Replacements in a minibinder against a LytTR family DNA-binding domain

The site on this target, a LytTR family transcriptional regulator DNA-binding domain-containing protein from Atopobiaceae, posed a mixed chemical problem. Its strands offered backbone groups that needed hydrogen-bond partners, its strands and helices presented aliphatic side chains that needed cover, and among these lay arginines and acids that would be costly to bury unpaired. All structures and binding effects here were computed rather than measured, and may be mistaken.

Target sequence: MEVRVIEEKGRRSIAVRVLSAPGDGRAAALARRISLLDGRVSGYPAGGPERRLVALADIVLFEVAETRARMLLRSGEELESTLRLCEIETALEGSEFVRVSRQIIVNFALVRTIRPELAGRLTLRLENGCEVLVTRTYVSAIRRRLEMGDSYEKR

Starting binder sequence: HVSEEEKRRFRERLRRAGEEAERRGLPPMEVEIAFDPGMSAERVRRERRRFARIFERVQREAQ

The two are predicted to dock like this:
């Protein structure tokens, strides 16, 4: 297997591409293995069959689009997933990714601020300026994560 | 975590695909790592090292 590193002006994130002849099943097998070993996920740019591997650290959030998930990258790029949001939640269990509503999973490593809201909800402000509402059903999981990460060492 | 069952499935899928690729005379695969030249040199070095380790592991598991 030959690996090349290339510079592409205008990229917002690191991408790994597996280039092969059409119908070469080795490419799909390799992409899946890389994803499992690296904590990366596969995504598809709109309108193309190209599979990209994206580092989890570069993903701001996943959100439901129709029946499948889309991912928003730190670069501002959107990619489509073949997985449903629940499948992504299961695959990323134990990571920095936390489900905050029926529609959204957030990369908690990229949260800048957390603000209480009425009715026991929370608003998360992400590094890209987006604000995401943590709905009541999901608040307890977020609070548990804050208590574990907000040790007395901060004081 | 990559289970032994997952490694076995990976090897089998790769073997089957490789046999088919030889029957079809397909060219070698290539992997590209693309980044914005504006990324810090430290981040680029870190990611290069990380992917080198991953690719070595992939190759070992394929055998």
């Amino acid at each position: 297997m030959e690996v090349r590193v290339i510079e592409e002006k205008g990229r917002r994130s690191i991408a790994v591409r597996v280039l092969s002849a059409p119908g070469d099943g080795r490419a799909a097998a390799l992409a899946r293995r890389i994803s499992l070993l690296d904590g990366r996920v596969s995504g598809y740019p709109a309108g193309g069959p190209e599979r990209r591997l994206v580092a989890l650290a570069d993903i701001v959030l996943f959100e439901v689009a129709e029946t499948r998930a889309r991912m928003l990258l730190r670069s501002g790029e959107e990619l489509e997933s073949t997985l449903r949001l629940c499948e992504i939640e299961t695959a990323l269990e134990g990571s920095e990714f936390v489900r905050v509503s029926r529609q959204i999973i957030v990369n908690f490593a990229l949260v800048r601020t957390i603000r209480p809201e009425l009715a026991g909800r929370l608003t998360l402000r992400l590094e890209n300026g987006c604000e995401v509402l943590v709905t009541r059903t999901y608040v307890s999981a977020i609070r548990r994560r804050l208590e574990m990460g907000d040790s007395y060492e901060k004081r | 975590h990559v289970s032994e069952e997952e490694k076995r499935r990976f090897r089998e899928r790769l073997r089957r695909a490789g046999e088919e690729a030889e029957r079809r005379g397909l060219p070698p695969m290539e992997v590209e790592i693309a980044f914005d030249p504006g990324m810090s040199a430290e981040r680029v070095r870190r990611e290069r090292r990380r992917f080198a380790r991953i690719f070595e592991r992939v190759q070992r598991e394929a055998q």

The 63-residue binder comprised two helices with a strand between them, which paired with the target's strands. Each design was made from, and compared with, the best one so far, called the parent.

1. L14A+P28E+D36E gave a much lower predicted affinity. In the parent, Leu14 of the first helix rested on target Arg26, loop residue Pro28 grazed that arginine, and loop residue Asp36 lay against target Arg11. The design had no reliable pose, so lost packing, a loosened loop and a longer acid all remained possible causes.

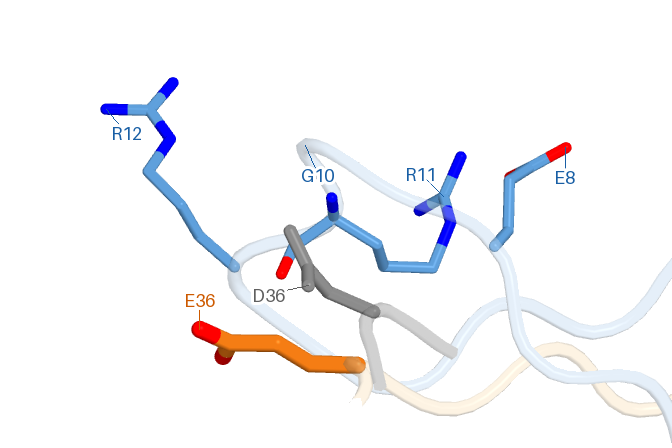
D36E near target Glu8, Gly10, Arg11 and Arg12, with the old side chain in gray, the new one in orange and target residues in blue. Throughout, dashed lines are the polar contacts of just the one model drawn; the discussion ignores those that don't recur across predictions.

2. With K7F+G18Q+Q59M, predicted affinity fell steeply. The binder's helical residues Lys7, Gly18 and Gln59 had only brushed target Arg33, Arg26 and Met1, respectively. Those faint contacts did not explain the loss, and the new side chains could not be placed with confidence.

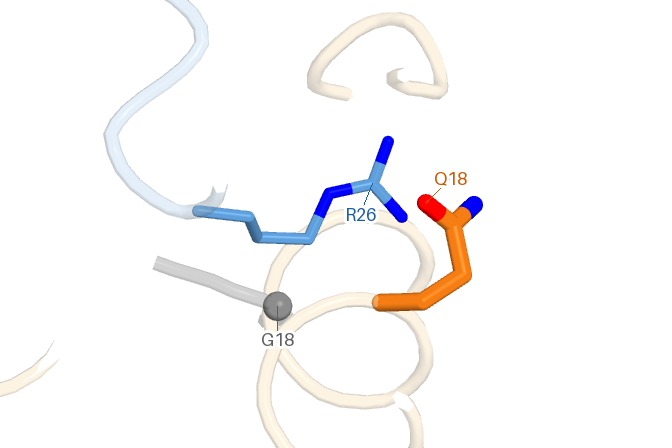
G18Q, overlaid on the parent's pose, beside target Arg26.

3. Predicted affinity was lower for R24N+M29F+E30D. Binder Arg24 had hydrogen-bonded to the backbone of target Pro22 and Gly23. On the binder's strand, Met29 had packed against target Arg26 and Ala27, and Glu30 had formed a salt bridge with target Arg4. The shorter asparagine and aspartate may have fallen short of their partners, but no dependable pose emerged to show it.

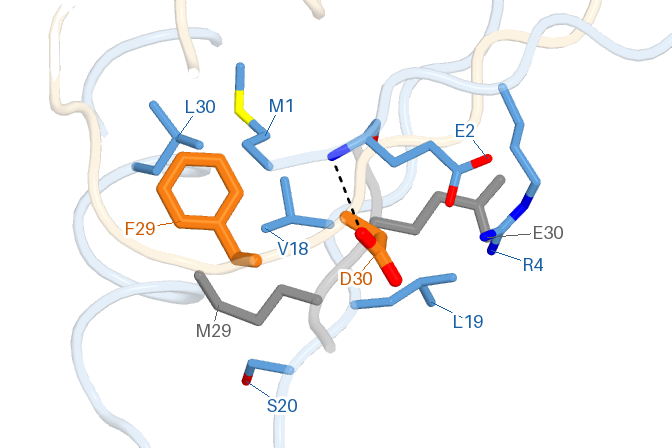
M29F and E30D among target Met1, Glu2, Arg4, Val18, Leu19, Ser20 and Leu30.

4. G18D+E30R+V31M lowered predicted affinity greatly. Binder Gly18 had been close to target Arg26, while Glu30 and Val31 belonged to the paired strand, Val31 resting on target Met1 and Val3. Arginine at position 30 would turn the attraction to target Arg4 into repulsion, a plausible cost, although the pose was unresolved and the replacements were not separated.

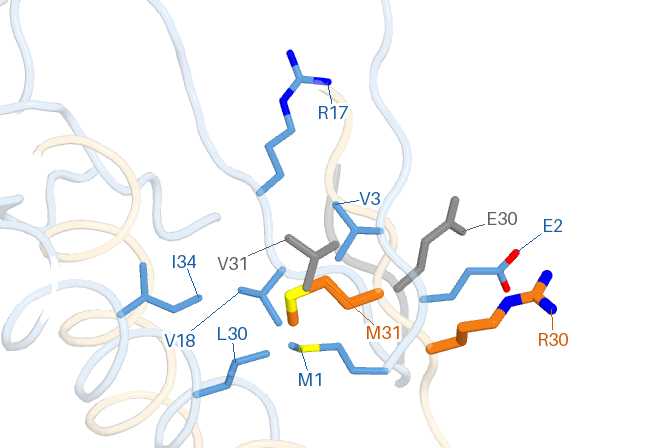
V31M and E30R, overlaid on the parent's pose, with target Met1, Glu2, Val3, Arg17 and Val18.

5. R57L alone left predicted affinity far lower. Arg57, in the binder's second helix, had packed on target Leu37. Leucine might seem a natural partner there, yet no credible pose was found. The position may have needed a polar end, though the parent's contacts did not show why.

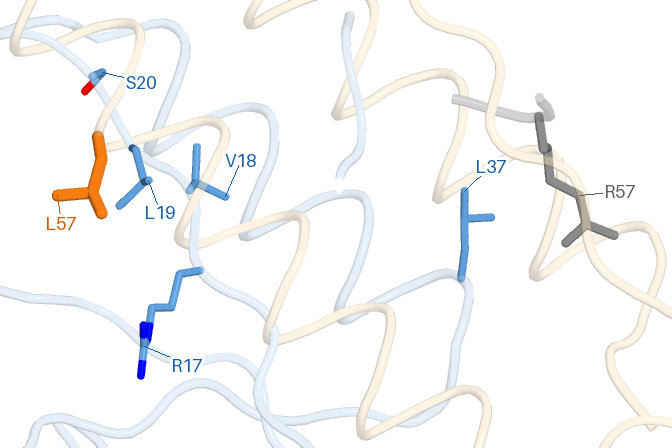
R57L, overlaid on the parent's pose, with target Arg17, Val18, Leu19, Ser20 and Leu37.

6. A large drop in predicted affinity followed V2Y+A17E+A34F. Binder Val2 had skimmed target Arg33 and Leu37, and Ala17 of the first helix had sat against target Gly25 and Arg26. Strand residue Ala34 had fitted against target Ile6 and Glu8. Every replacement added bulk, so crowding was conceivable, but the binding mode was uncertain.

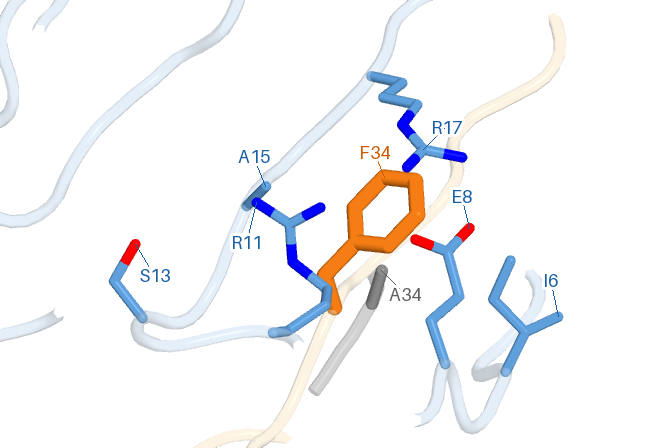
A34F, overlaid on the parent's pose, near target Ile6, Glu8, Arg11, Ser13, Ala15 and Arg17.

7. For A34L+M39W+F51E, predicted affinity was far below the parent's. Besides enlarging the binder's Ala34, the design altered loop residue Met39, which had lain on target Ser13 and Ile14, and helical Phe51, which had covered target Val16 and Asp38. A carboxylate would be expected to suit neither of Phe51's partners, though without a firm pose this remained an inference.

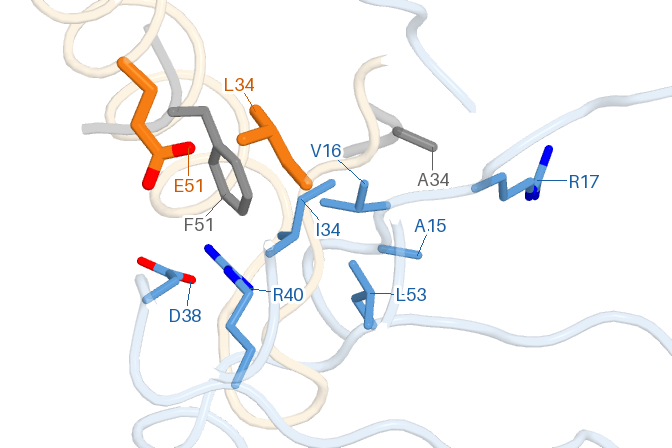
A34L and F51E, overlaid on the parent's pose, with target Ala15, Val16, Arg17, Ile34 and Asp38.

8. F10Y+I54L+Q59E had a lower predicted affinity. Binder Phe10 had leaned on target Arg33, Ile54 had nestled against target Ile34, Leu37 and Asp38, and Gln59 had just reached target Met1. The replacements added a hydroxyl, moved a branch and introduced a charge. Modest as they were, they left no trustworthy pose from which to identify a cause.

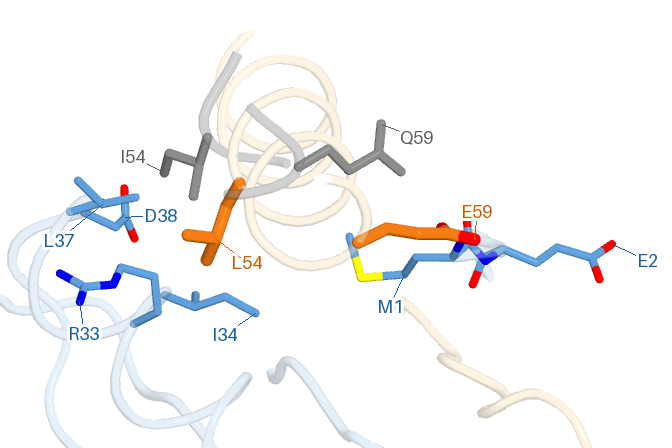
I54L and Q59E, overlaid on the parent's pose, near target Met1, Glu2, Arg33, Ile34, Leu37 and Asp38.

9. A17E+A21Y+E32Q brought predicted affinity down sharply. Both binder alanines had packed on target Arg26. Strand residue Glu32 had made salt bridges with target Arg4 and Arg17, albeit close to the like charge of target Glu8. Glutamine would give up that attraction along with the repulsion, but the modelled pose was too uncertain to weigh this against crowding at the helix.

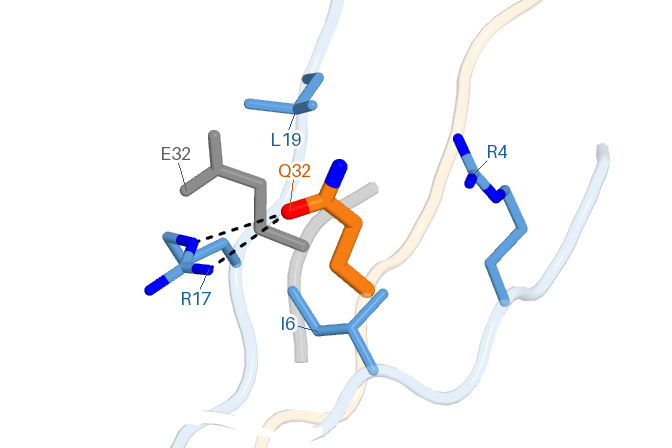
E32Q with target Arg4, Ile6, Arg17 and Leu19.

10. Predicted affinity was much lower with E6G+M29E+M39L. The backbone of binder Glu6 had hydrogen-bonded to target Arg33, while Met29 had rested on target Arg26 and Ala27, and Met39 on target Ser13 and Ile14. Glycine tends to loosen a helix, and glutamate is a poor nonpolar substitute for methionine. Either might have mattered; the design settled into no clear pose.

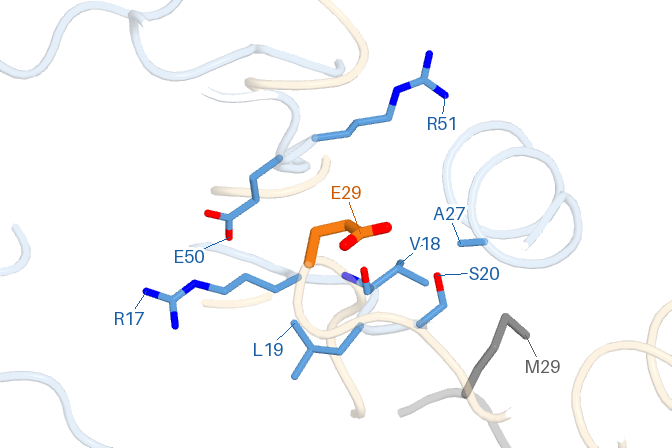
M29E, overlaid on the parent's pose, near target Arg17, Val18, Leu19, Ser20 and Ala27.

11. The combination R43W+R48P+E61L gave a far lower predicted affinity. All lay in the binder's second helix, where Arg43 had no lasting target partner, Arg48 touched target Val5 and Glu61 formed a salt bridge with target Arg33. Proline could have disrupted the helix, and leucine could not keep the ion pair, but no reliable pose distinguished these explanations.

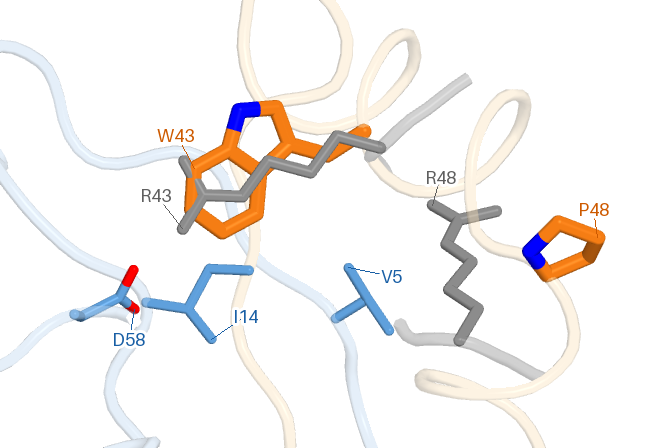
R43W and R48P, overlaid on the parent's pose, with target Val5, Ile14 and Asp58.

12. On its own, I33V lowered predicted affinity by a wide margin. Binder Ile33, in the middle of the strand, had packed on target Val3 and exchanged backbone hydrogen bonds with target Arg4 and Ile6. Valine suits a strand equally well but is one carbon smaller. It may have underfilled the space in this parent, although its placement was unresolved.

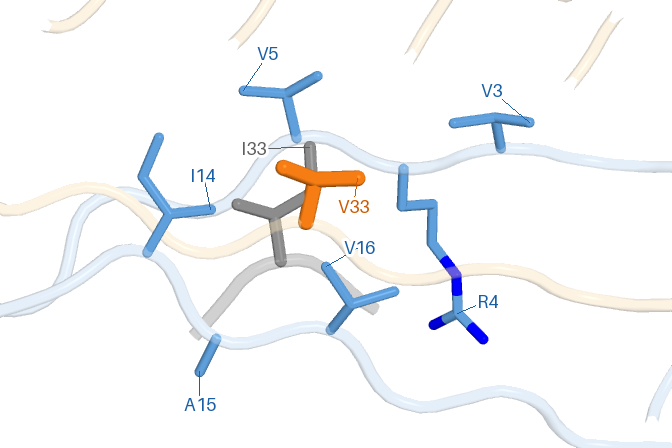
I33V among target Val3, Arg4, Val5, Ile14, Ala15 and Val16.

13. K7Q+E47K+I54R also reduced predicted affinity greatly. Binder Lys7 had scarcely met target Arg33, whereas Glu47 of the second helix had packed on target Ile14, and Ile54 on target Ile34, Leu37 and Asp38. Putting charge on a largely aliphatic patch may have been costly, but there was no convincing pose to confirm it.

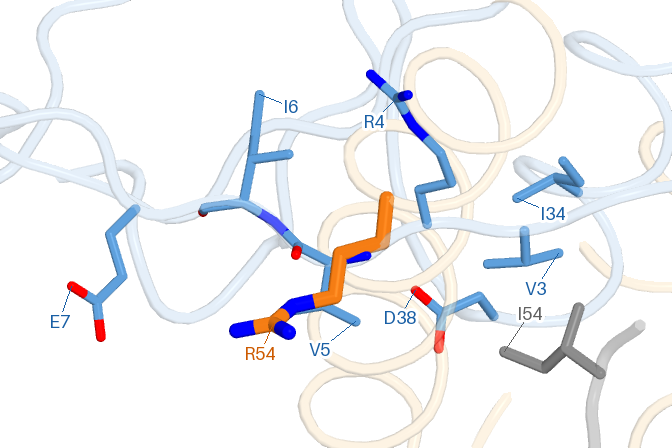
I54R, overlaid on the parent's pose, with target Val3, Arg4, Val5, Ile6, Glu7, Ile34 and Asp38.

14. R15E+I33V+R48Q raised predicted affinity, and this design became the parent. The pose shifted. Binder Glu15 packed on target Val3, where Arg15 had lacked a steady partner, and Gln48 only grazed target Val5 and Ile14, where Arg48 had packed on Val5. Binder Val33 kept the backbone pairing but lay against target Ile14 instead of Val3. In the first helix, Phe10 moved from target Arg33 to Val5, Lys7 gained a salt bridge with target Glu7, and Arg13 left the like charge of target Arg32. Since I33V alone had been unfavorable, the gain apparently required one or both of the other replacements, perhaps because they removed positive charge near an arginine-rich surface.

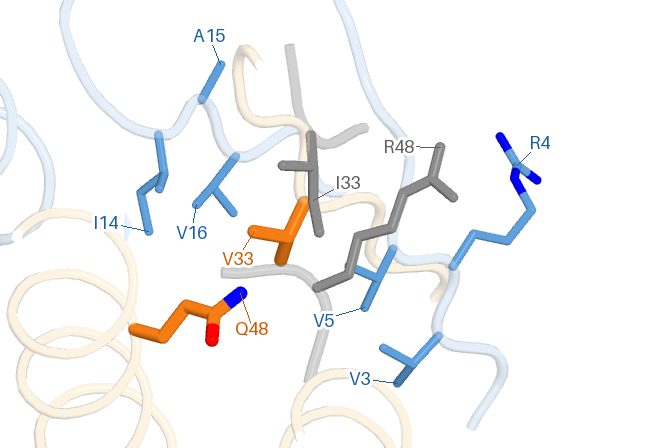
I33V and R48Q with target Val3, Arg4, Val5, Ile14, Ala15 and Val16.

15. Predicted affinity was higher with R57Q, which was carried forward. In the shifted pose, binder Arg57 had packed on and hydrogen-bonded to target Thr90, and glutamine did both. Elsewhere, binder Glu61 approached the like charge of target Glu87, and Phe35 lost contact with target Ile6. These changes did not explain the gain. Possibly the amide kept a polarity that leucine had lacked while shedding positive charge near target Arg33, though leucine had been tried in a different parent.

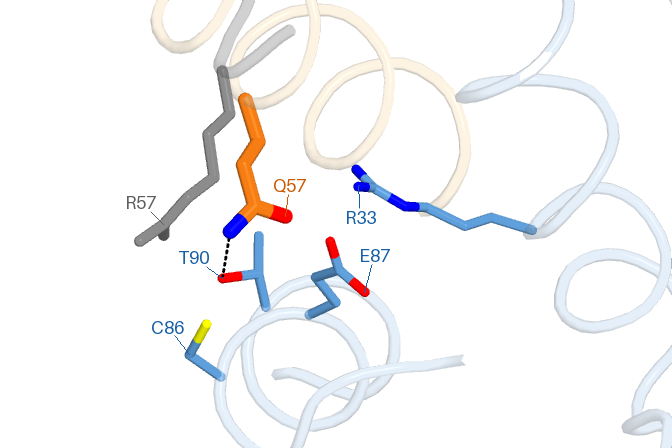
R57Q beside target Arg33, Cys86, Glu87 and Thr90.

16. Q59F gave a lower predicted affinity. Gln59, near the end of the binder's second helix, had hydrogen-bonded to target Arg26; phenylalanine instead packed on that arginine and target Met1. Binder Met29 also gained contact with target Val18, and Arg50 bonded to the backbone of target Glu93. The added contacts seemingly did not repay the lost hydrogen bond, and the parent was retained.

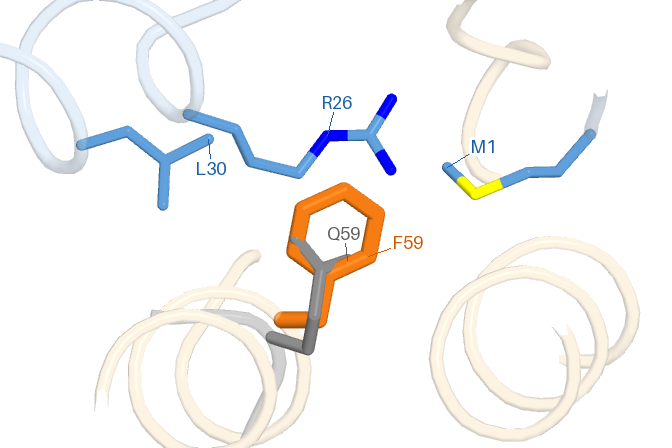
Q59F with target Met1, Arg26 and Leu30.

17. R11E+E15R+E47Q left predicted affinity essentially unchanged and was not adopted. Binder Glu11 kept Arg11's contact with target Val3 and added packing and a hydrogen bond to the backbone at target Val5. Position 15 moved from target Val3 to Met1. Binder Gln47 escaped Glu47's repulsion from target Asp38, and hydrogen-bonded to target Ser13 and the Leu37 backbone instead of the Ile14 backbone. However, binder Lys7 lost its salt bridge with target Glu7, and Asp36 its backbone pairing with target Glu8. Gains and losses may have cancelled.

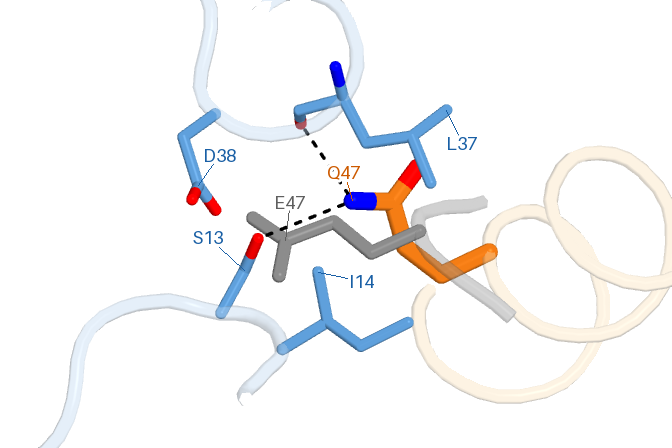
E47Q among target Ser13, Ile14, Leu37 and Asp38.

18. With F35Y+E47Q+F55H, predicted affinity was much higher, and all three replacements were kept. Binder Tyr35 preserved Phe35's strand pairing and packing on target Val5 and Glu7, and added contact with target Ile6 and a hydrogen bond to Glu7. Binder Gln47 retained Glu47's packing and its bond to the target Ile14 backbone, without the repulsion from target Asp38. Binder His55 still touched target Met1 but gave up Phe55's contact with target Leu30. Nearby, binder Arg46 engaged target Lys154, and Arg49 formed a salt bridge with target Glu153. Better polar matching was a likely cause, but no replacement was isolated, and E47Q had brought no net gain in different company.

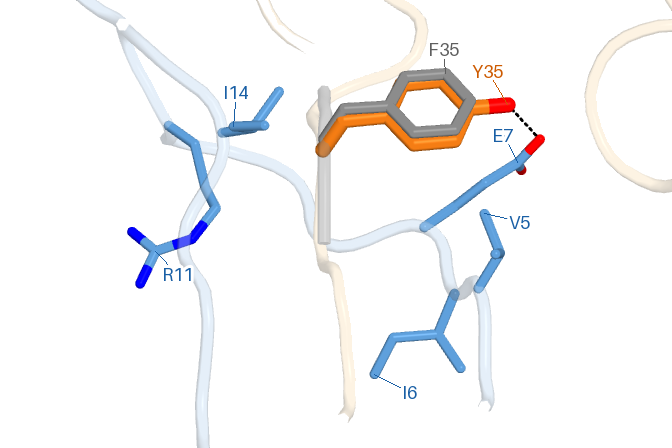
F35Y with target Val5, Ile6, Glu7, Arg11 and Ile14.

19. E22A made no appreciable difference to predicted affinity, so the parent stood. Glu22, in the binder's first helix, had hydrogen-bonded to the backbone of target Met1. Alanine had no steady partner, while binder Met29 gained contact with target Val18. A bond to a chain terminus was probably worth little, or the new packing offset its loss.

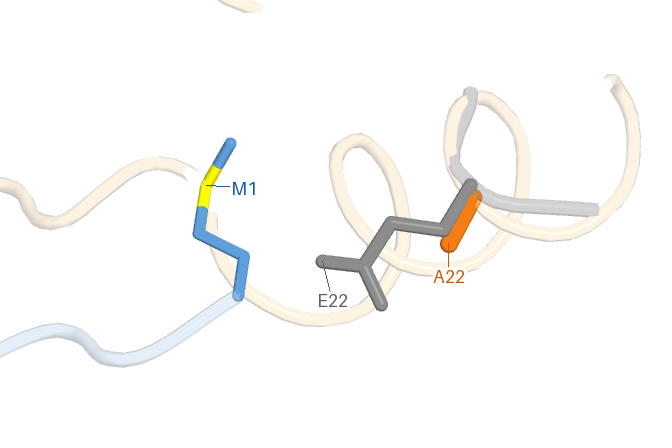
E22A beside target Met1.

The best design overall was design 18, which carried R15E+I33V+F35Y+E47Q+R48Q+F55H+R57Q. Its predicted affinity was far higher than that of the starting binder, and its interface was modelled with confidence.

Final binder sequence: HVSEEEKRRFRERLERAGEEAERRGLPPMEVEVAYDPGMSAERVRRQQRRFARIHEQVQREAQ

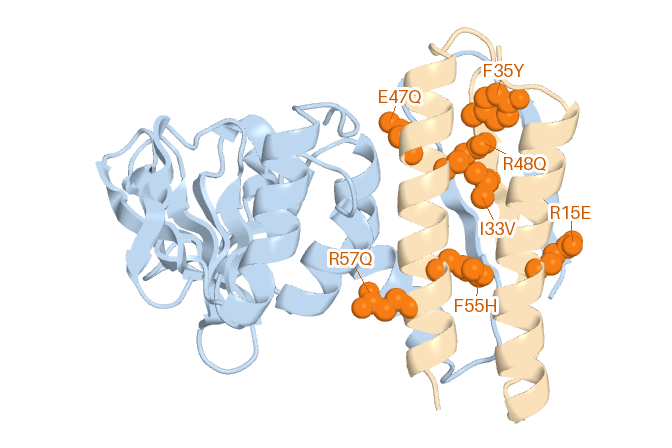
The final complex, with the target in pale blue, the binder in pale orange and the side chains that differ from the start as orange spheres.

The predictions favored a binder whose strand, positions 29 to 35, paired with the target backbone along Glu2 to Glu8 and Ala15 to Leu19. On that strand, glutamates at 30 and 32 met target Arg4 and, for the latter, Arg17. Alanine fitted at 34, and tyrosine at 35 combined packing with a hydrogen bond to target Glu7. Valine served at 33, but only alongside other replacements. In the first helix, binder Phe10 and Leu14 covered target Val5 and Val3, and Lys7 paired with target Glu7.

In the second helix, the predictions favored nonpolar side chains at 51 and 54, facing target Val16, Leu30, Ile34, Leu37 and Ala91, with polar ones around them. These included neutral amides at 47 near target Asp38, at 57 against target Thr90 and Arg33, and at 59 against target Arg26, together with Glu61 opposite target Arg33. The clearest choices to avoid, each tested singly in one parent, were leucine at 57, phenylalanine at 59 and valine at 33 in the otherwise unchanged starting binder. Less certainly, because they were tried only in combination, the predictions also disfavored altering the strand's glutamates, adding bulk at 17 or 34, placing charge at 51 or 54, and putting proline or glycine into a helix.